The target is the bacterial ribonuclease VapC, the toxin of a toxin-antitoxin system, and the binder is a nanobody (VHH). All structures and outcomes here are computed, and none rests on a binding measurement.

Target sequence: MTRYLCDTNCLIASVCDWHEHHARTHAEVQRRNRAGQQLVLATHSLAEIYAVLTRLPPPRRMRGQDALTLIEGNWSDTPATHLTARETWDALRSAQLRNVRGGQMYDALIATAALKARSSAILTWNHRNFEPFAGDIRIESPP

Starting nanobody: DVQLVESGGGLVQPGGSLRLSCAASESIFSFNDMAWYRQGPGEQRELVAVIFINGKIIYADSVKGRFTISRDNAKNMVYLLMSNLRPEDTAVYYCNRLGQEPWGQGTQVTVSS

The two are predicted to dock like this:
Amino acid sequence: MTRYLCDTNCLIASVCDWHEHHARTHAEVQRRNRAGQQLVLATHSLAEIYAVLTRLPPPRRMRGQDALTLIEGNWSDTPATHLTARETWDALRSAQLRNVRGGQMYDALIATAALKARSSAILTWNHRNFEPFAGDIRIESPP
Amino acid sequence: DVQLVESGGGLVQPGGSLRLSCAASESIFSFNDMAWYRQGPGEQRELVAVIFINGKIIYADSVKGRFTISRDNAKNMVYLLMSNLRPEDTAVYYCNRLGQEPWGQGTQVTVSS
């Protein structure tokens, strides 16, 4: 079974119609599901989605209960890969060697989770953020 | 410029039934998690039922077994069938994209003996 990991932004895009890429992302996730591909996610993406949805500017800001409901309904049955403390330290060392900077460190954690899950690809709208990992895993965007 | 229009509310006796309807802009419901909320006097909006993009359905504990949410993508409609209504179900009911703006005007449901 082919596995692919959606980054946090792609997960949000797939279920939130205010996202500029919603229709294309939703359609691509559906296409992959029909093709028998397994969506996986990094466990920390669940927390990031909650943080994003509850901190959006009005009028899009969601109450915590609504954000949690959205996350549970869409991904409670989705395989999630978490990093142990040791794996997180290894990810930091790898990120330093790859010249990862700033907020790109969170994308490095996503990429590390994708590799741990043996994903064949990362699905993202931010290909540039994953470029340090392009030699190790395919970086794809919805068409 | 999504518009949500709720209908089907009214005055009903305890134990009665109502079917609420939600109409929206073309194609919105097949691409969204859709929910019914309700708001009683002086209260915050509370979640009643959700139908997710993936077809999963969740109900608030207070309505489980009595209410049924459904979606007709061909008609671009979402429904809430309410059975065995109680006075505490009295509220303005809203359909919504799971807590996201914009909100419709809602439809009043009053359960009174």
């Amino acid at each position: 079974m082919t596995r692919y990991l959606c980054d946090t932004n792609c997960l949000i895009a797939s279920v939130c119609d205010w996202h500029e890429h919603h229709a294309r992302t939703h359609a691509e996730v559906q296409r992959r599901n029909r093709a028998g591909q397994q969506l996986v996610l990094a466990t920390h993406s669940l927390a990031e989605i909650y943080a994003v949805l509850t901190r959006l500017p009005p009028p899009r800001r969601m109450r915590g209960q609504d954000a949690l409901t959205l996350i549970e309904g869409n991904w409670s049955d989705t395989p999630a890969t978490h990093l142990t403390a040791r794996e997180t330290w290894d990810a930091l060392r790898s990120a330093q060697l790859r010249n990862v900077r700033g907020g790109q460190m969170y994308d490095a954690l996503i990429a590390t989770a994708a590799l741990k899950a043996r994903s064949s690809a990362i699905l993202t709208w931010n290909h540039r953020n994953f470029e340090p990992f392009a030699g190790d895993i395919r970086i794809e965007s919805p068409p | 410029d999504v518009q949500l229009v709720e209908s089907g509310g009214g005055l009903v006796q305890p134990g009665g039934s109502l079917r609420l309807s939600c109409a929206a802009s073309e194609s919105i419901f097949s691409f969204n998690d859709m929910a019914w909320y309700r708001q009683g006097p002086g209260e915050q909006r509370e979640l009643v039922a959700v139908i997710f993009i993936n077809g999963k359905i969740i109900y608030a504990d207070s309505v489980k077994g009595r209410f049924t949410i459904s979606r007709d993508n061909a008609k671009n409609m979402v429904y809430l069938l309410m059975s065995n209504l109680r006075p505490e179900d009295t509220a303005v009911y809203y359909c919504n994209r799971l807590g996201q703006e914009p909100w419709g005007q809602g439809t009043q449901v009053t359960v009174s003996s």

Residues are numbered sequentially along each chain, not by an antibody scheme. The site on VapC includes helical residues V15, H22, H26, D66, T69, L70, G73 and N74, and loop residues C16, D17, W18, P59, M62, R63 and S76. Initially, the nanobody's CDR1 meets D17, H22, H26 and N74, its CDR2 meets H26, T69, G73 and S76, and its CDR3 meets D17, P59, T69 and L70. Its framework reaches R63, D66 and T69.

Every mutation is in the nanobody. Each candidate is built from and compared with the best design so far, beginning with the starting sequence.

## Candidate 1: positions 53 and 97

I53->N with R97->Y is predicted to be neutral, so the starting design stays. In CDR2, N53 hydrogen-bonds to target H26, where isoleucine simply rested. In CDR3, Y97 lies against target D17 but cannot form arginine's salt bridge. The binder's F31 and N32 also lose their hydrogen bonds to target H22 and D17. Gains and losses may offset each other.

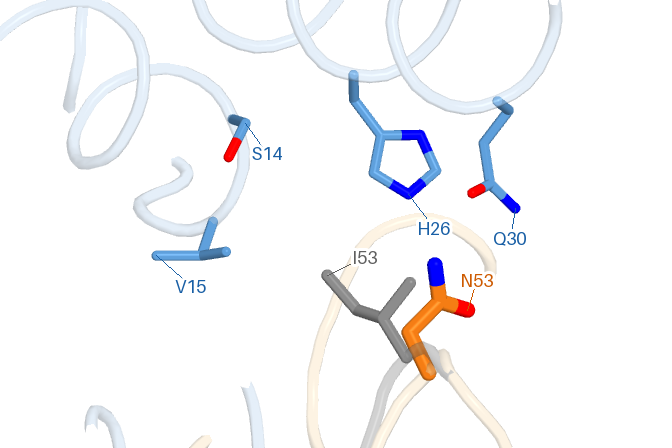
I53->N near target V15, H26 and Q30, with the old side chain gray, the new one orange and target residues blue. Each close-up shows one of several predicted models, with close polar atoms joined by dashes; the discussion ignores those that don't recur across predictions.

## Candidate 2: positions 54 and 99

Combining N54->R and G99->A gives a poorer predicted binder, which is dropped. N54 in CDR2 normally hydrogen-bonds to the backbone of target G73, while G99 in CDR3 only grazes target R61 and D66. The candidate cannot be placed reliably on VapC. Arginine may be too long to replace asparagine here, but the two effects cannot be separated.

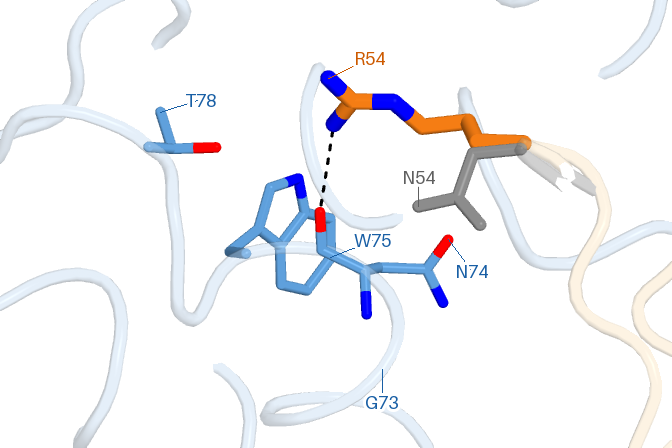
N54->R beside target G73, N74, W75 and T78.

## Candidate 3: position 54

N54->L alone is expected to reduce affinity and is not kept. Leucine is close to asparagine in size but has no amide to bond with the backbone of target G73. The binding geometry becomes uncertain, suggesting that filling the space is not enough.

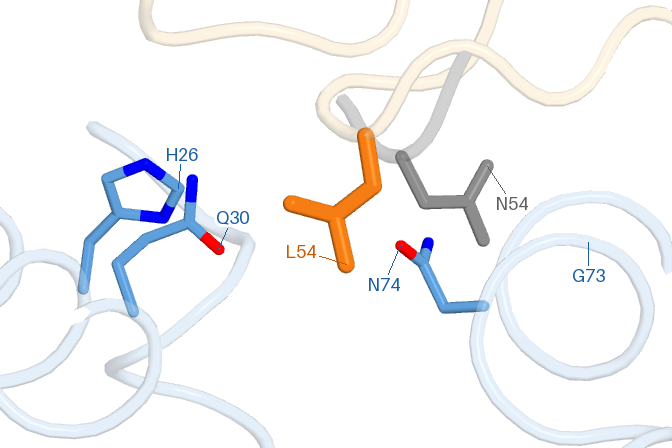
N54->L with target H26, Q30, G73 and N74.

## Candidate 4: positions 32 and 98

The pair N32->F and L98->R is computed to be unfavorable and is discarded. F32 in CDR1 still touches target D17 but lacks asparagine's hydrogen bond to it. R98 in CDR3 keeps leucine's contact with target L70 and loses T69, bringing a charge to a largely nonpolar patch.

The binder's L47, V50 and F52 gain packing, but F31 lets go of target H22 and H26, and D33 loses its bond to target N74. The loosening of CDR1 may outweigh those gains.

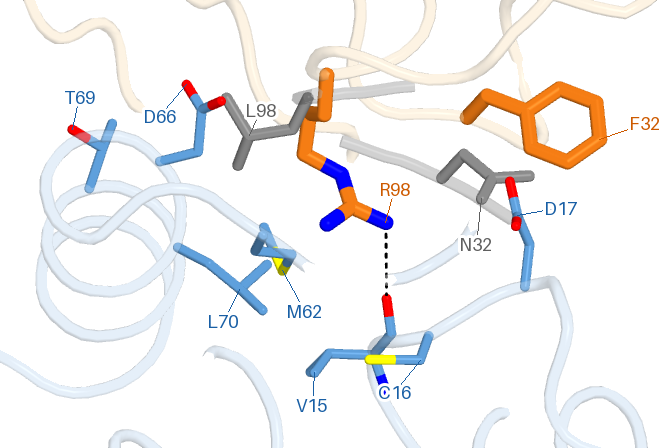
L98->R and N32->F among target D17, D66, T69 and L70.

## Candidate 5: positions 32 and 98

N32->E with L98->T is predicted to be strongly deleterious, and the starting design remains. No dependable model of the complex emerges. Glutamate would replace a hydrogen-bond donor with a negative charge beside target D17, and threonine offers less nonpolar surface to target T69 and L70. Either could be responsible.

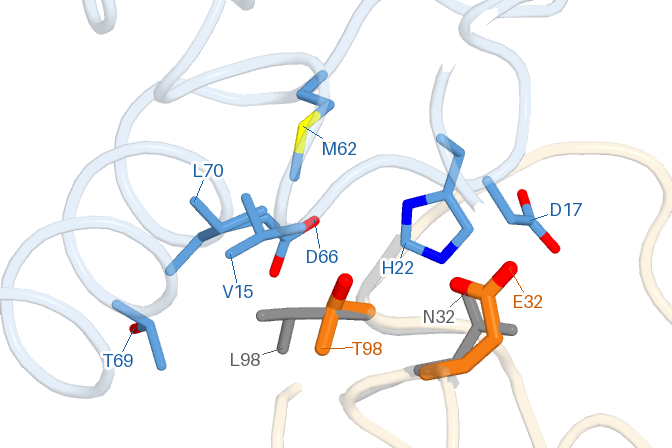
L98->T and N32->E laid onto the earlier design's pose, near target D17, H22, T69 and L70.

## Candidate 6: position 54

N54->A yields a poorer predicted binder and is set aside. The bond to the backbone of target G73 disappears, and alanine makes no lasting contact, although the binder's F52 gains one with target L70. Since a small replacement fares poorly too, the missing asparagine bond is a likelier cause than crowding.

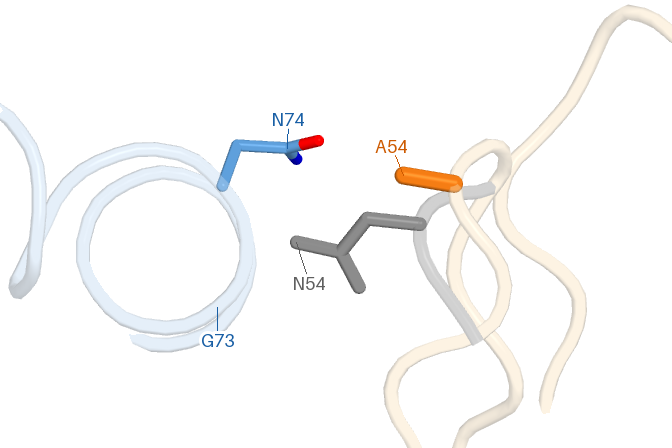
N54->A next to target G73 and N74.

## Candidate 7: positions 28 and 52

Together, I28->R and F52->T are expected to reduce affinity, so neither is retained. Position 28 in CDR1 makes no sustained target contact with either side chain. In CDR2, the F52 ring spans target T69 and G73, whereas threonine reaches only G73. The binder's V50 picks up T69, but L98 loses it, and N54 no longer bonds to target G73. The contacts point toward the lost ring, without isolating it.

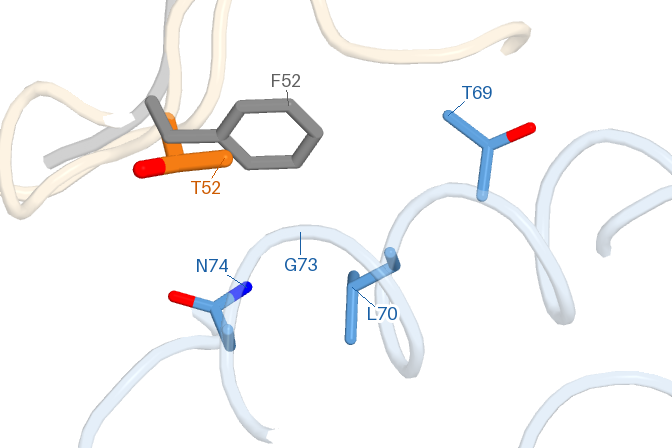
F52->T facing target T69, L70, G73 and N74.

## Candidate 8: positions 30 and 52

S30->N plus F52->L is computed to be very unfavorable and is dropped. S30 in CDR1 only brushes target H26, while F52 covers target T69 and G73. Glycine leaves a shallow spot on a helix, which may suit a flat ring better than branched leucine. With the candidate's placement unresolved, this remains an inference.

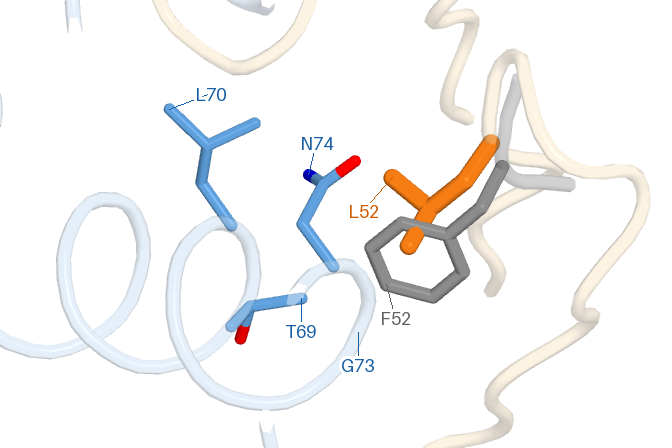
F52->L near target T69, L70, G73 and N74.

## Candidate 9: positions 52 and 98

With F52->W and L98->D, the nanobody is a far poorer predicted binder, and the starting design stays. Its position on VapC is again uncertain. Tryptophan may be too bulky for the place F52 occupies over target T69 and G73. Aspartate would put a charge against target L70 and near the acidic D66.

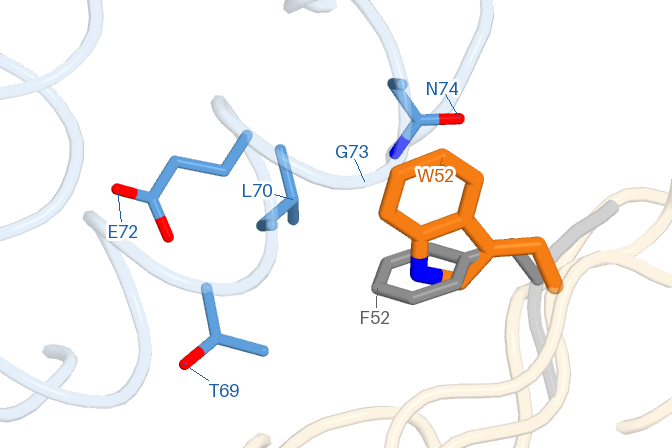
F52->W laid onto the earlier design's pose, beside target T69, E72, G73 and N74.

## Candidate 10: position 98

L98->M is predicted to be beneficial and becomes the best design so far. Methionine keeps leucine's contacts with target T69 and L70. Around it, the binder's V50 and I58 now reach T69 and F52 reaches L70, while I53 leaves target H26. A flexible, unbranched nonpolar chain may let the nanobody settle more closely on this helix.

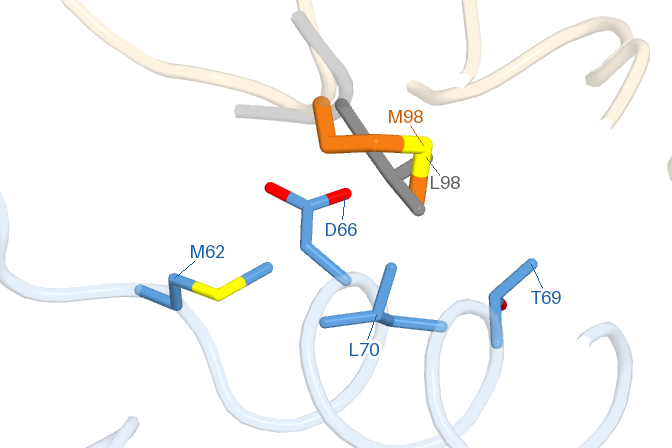
L98->M among target M62, D66, T69 and L70.

## Candidate 11: position 98

M98->Y is expected to reduce affinity, so methionine stays. Tyrosine holds on to target L70 but trades T69 for M62. The binder's F52 loses L70 and I58 loses T69, suggesting that the rigid ring fits this helix less well.

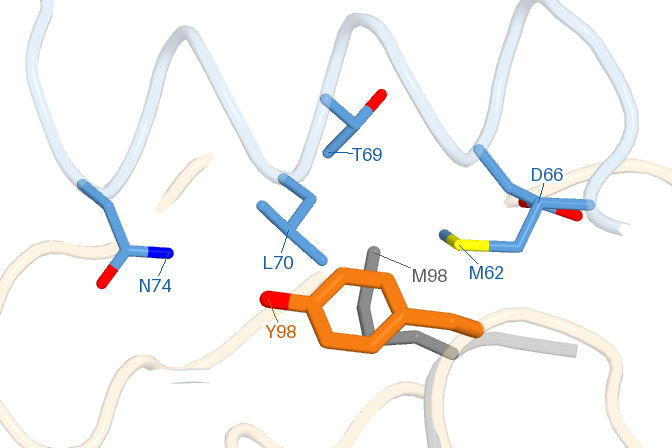
M98->Y with target M62, D66, T69, L70 and N74.

## Candidate 12: positions 50 and 52

V50->I with F52->Y is predicted to be highly deleterious and is not kept. Both CDR2 residues touch target T69 in the best design so far, and F52 also covers L70 and G73. Enlarging both could crowd that surface, though the model is too uncertain to show it.

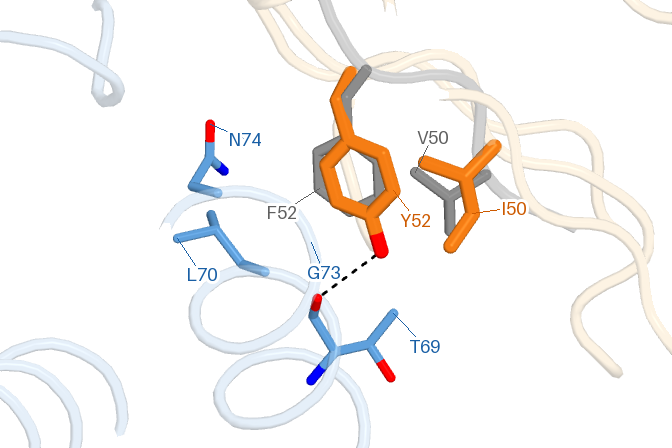
F52->Y and V50->I near target T69, L70, G73 and N74.

## Candidate 13: position 52

F52->Y alone is computed to be unfavorable and is also dropped. Tyrosine adds a hydrogen bond to the backbone of target T69 and still covers T69 and G73, but loses L70. The binder's I53 regains target H26, while V50 and I58 leave T69 and K56 loses its bond to target S76. The new bond apparently does not make up for the shifted CDR2. The larger drop in candidate 12 suggests that V50->I adds a cost alongside tyrosine.

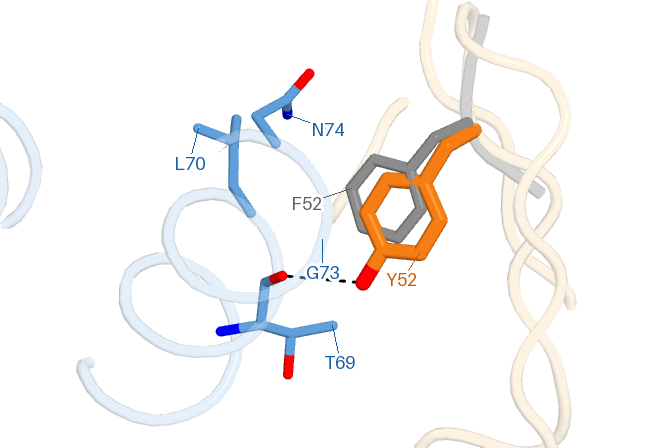
F52->Y beside target T69, L70, G73 and N74.

## Candidate 14: positions 50 and 54

V50->Y and N54->Q together make a much poorer predicted binder, which is discarded. The complex cannot be modelled with confidence. Tyrosine is far larger than the valine touching target T69. Glutamine retains an amide, but its extra length may misplace it for bonding to the backbone of target G73.

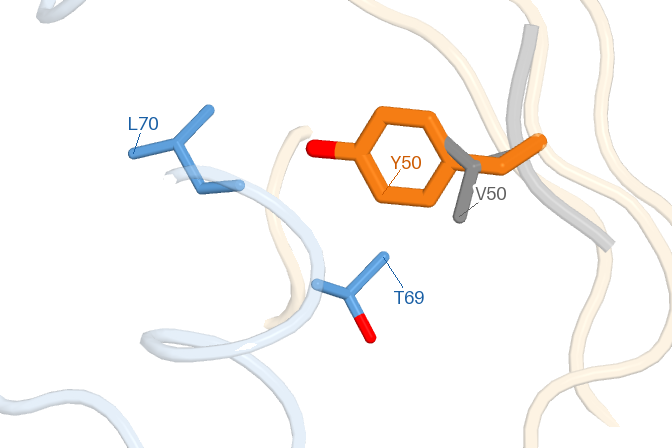
V50->Y facing target T69 and L70.

## Candidate 15: positions 31 and 101

The predicted effect of F31->Q with E101->D is neutral, and neither is carried forward. In the best design so far, F31 in CDR1 only skims target H22, and glutamine similarly skims H22 and H26. In CDR3, D101 rests against target P59 as glutamate did. The binder's V50 loses target T69, with little apparent consequence.

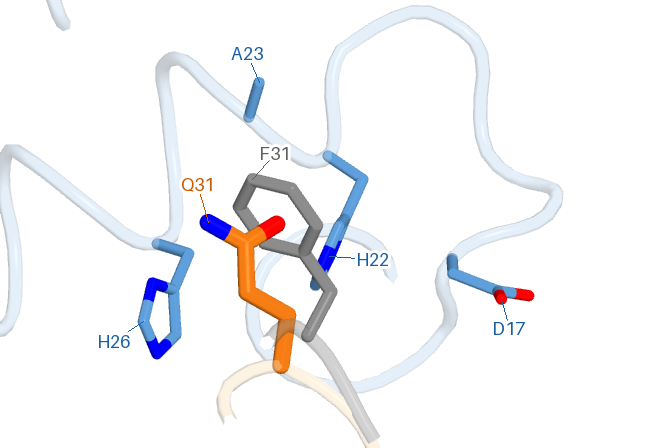
F31->Q near target D17, H22, A23 and H26.

## Candidate 16: positions 31 and 97

F31->T with R97->L is expected to enhance affinity, and both join M98 in the best design so far. Where phenylalanine made only a glancing contact, T31 hydrogen-bonds to target H22 through backbone and side chain, and nestles against H22 and H26. L97 gives up the salt bridge to target D17 but still touches it.

The binder's V50 and I58 lose target T69, and F52 loses L70. A small polar residue may suit the histidines well enough to compensate, although neither mutation is tested alone.

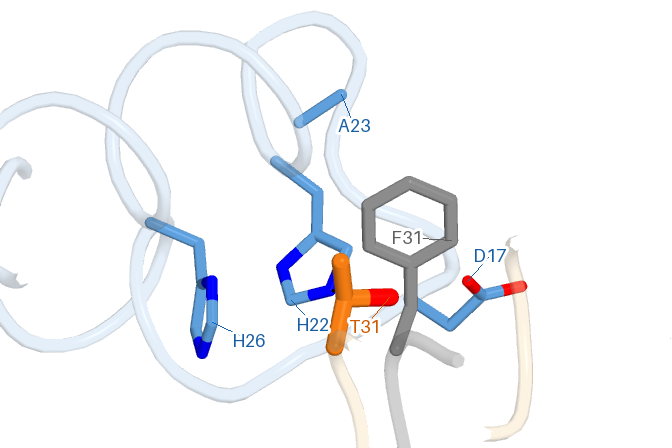
F31->T with target D17, H22, A23 and H26.

## Candidate 17: positions 97 and 99

L97->M plus G99->A gives a better predicted binder, and both are kept. M97 lies against target D17 as leucine did. Alanine's methyl group turns glycine's faint contact into packing against target D66, which the binder's M98 now reaches too. Its Q100 gains a hydrogen bond to the backbone of target V15 and contact with C16. T31 loses its side-chain bond and packing with target H22.

CDR3 appears better seated, but credit belongs to the pair. G99->A also occurred in candidate 2, where losing N54 may have masked any benefit.

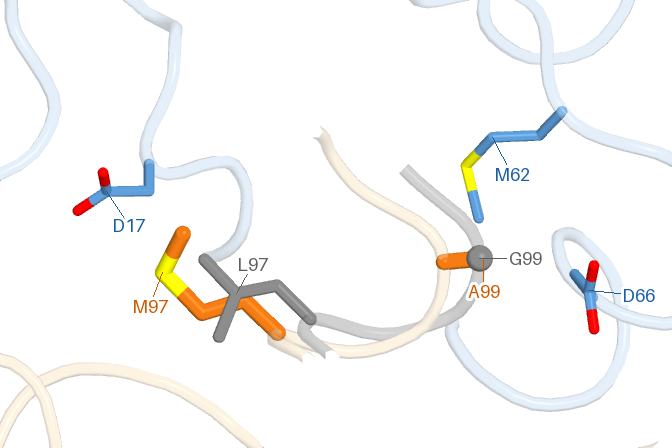
G99->A and L97->M near target D17, M62 and D66.

## The resulting design

The best design overall is candidate 17, carrying F31->T, R97->M, L98->M and G99->A relative to the start. It is a far better predicted binder than the starting nanobody, and its interface is modelled with confidence.

Final nanobody: DVQLVESGGGLVQPGGSLRLSCAASESIFSTNDMAWYRQGPGEQRELVAVIFINGKIIYADSVKGRFTISRDNAKNMVYLLMSNLRPEDTAVYYCNMMAQEPWGQGTQVTVSS

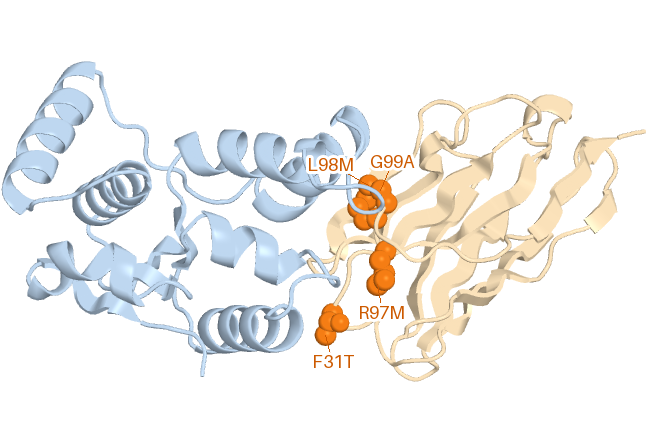
The whole final complex, with VapC pale blue, the nanobody pale orange and side chains that differ from the start as orange spheres.

## What the predictions favor

Along the target helix from D66 to N74, the predictions favor closely fitted side chains. Binder position 98 does best with flexible, nonpolar methionine against D66, T69 and L70. Position 52 favors phenylalanine over T69 and G73, and position 54 favors asparagine bonded to the G73 backbone. The binder's D33, Y37, R45, L47 and K56 keep supporting contacts, but are never varied.

Elsewhere, the evidence comes from paired mutations. It favors a small polar threonine at binder position 31 by target H22 and H26, and keeping N32 as a hydrogen-bond partner for target D17. A salt bridge from position 97 appears dispensable. Methionine there, with alanine at 99, accompanies the binder's Q100 engaging target V15 through W18.

The changes to avoid are replacing the binder's F52 or N54 and putting tyrosine at 98. With less certainty, the predictions also disfavor a larger residue at 50, a charged or small polar residue at 98, and an acidic or aromatic residue at 32.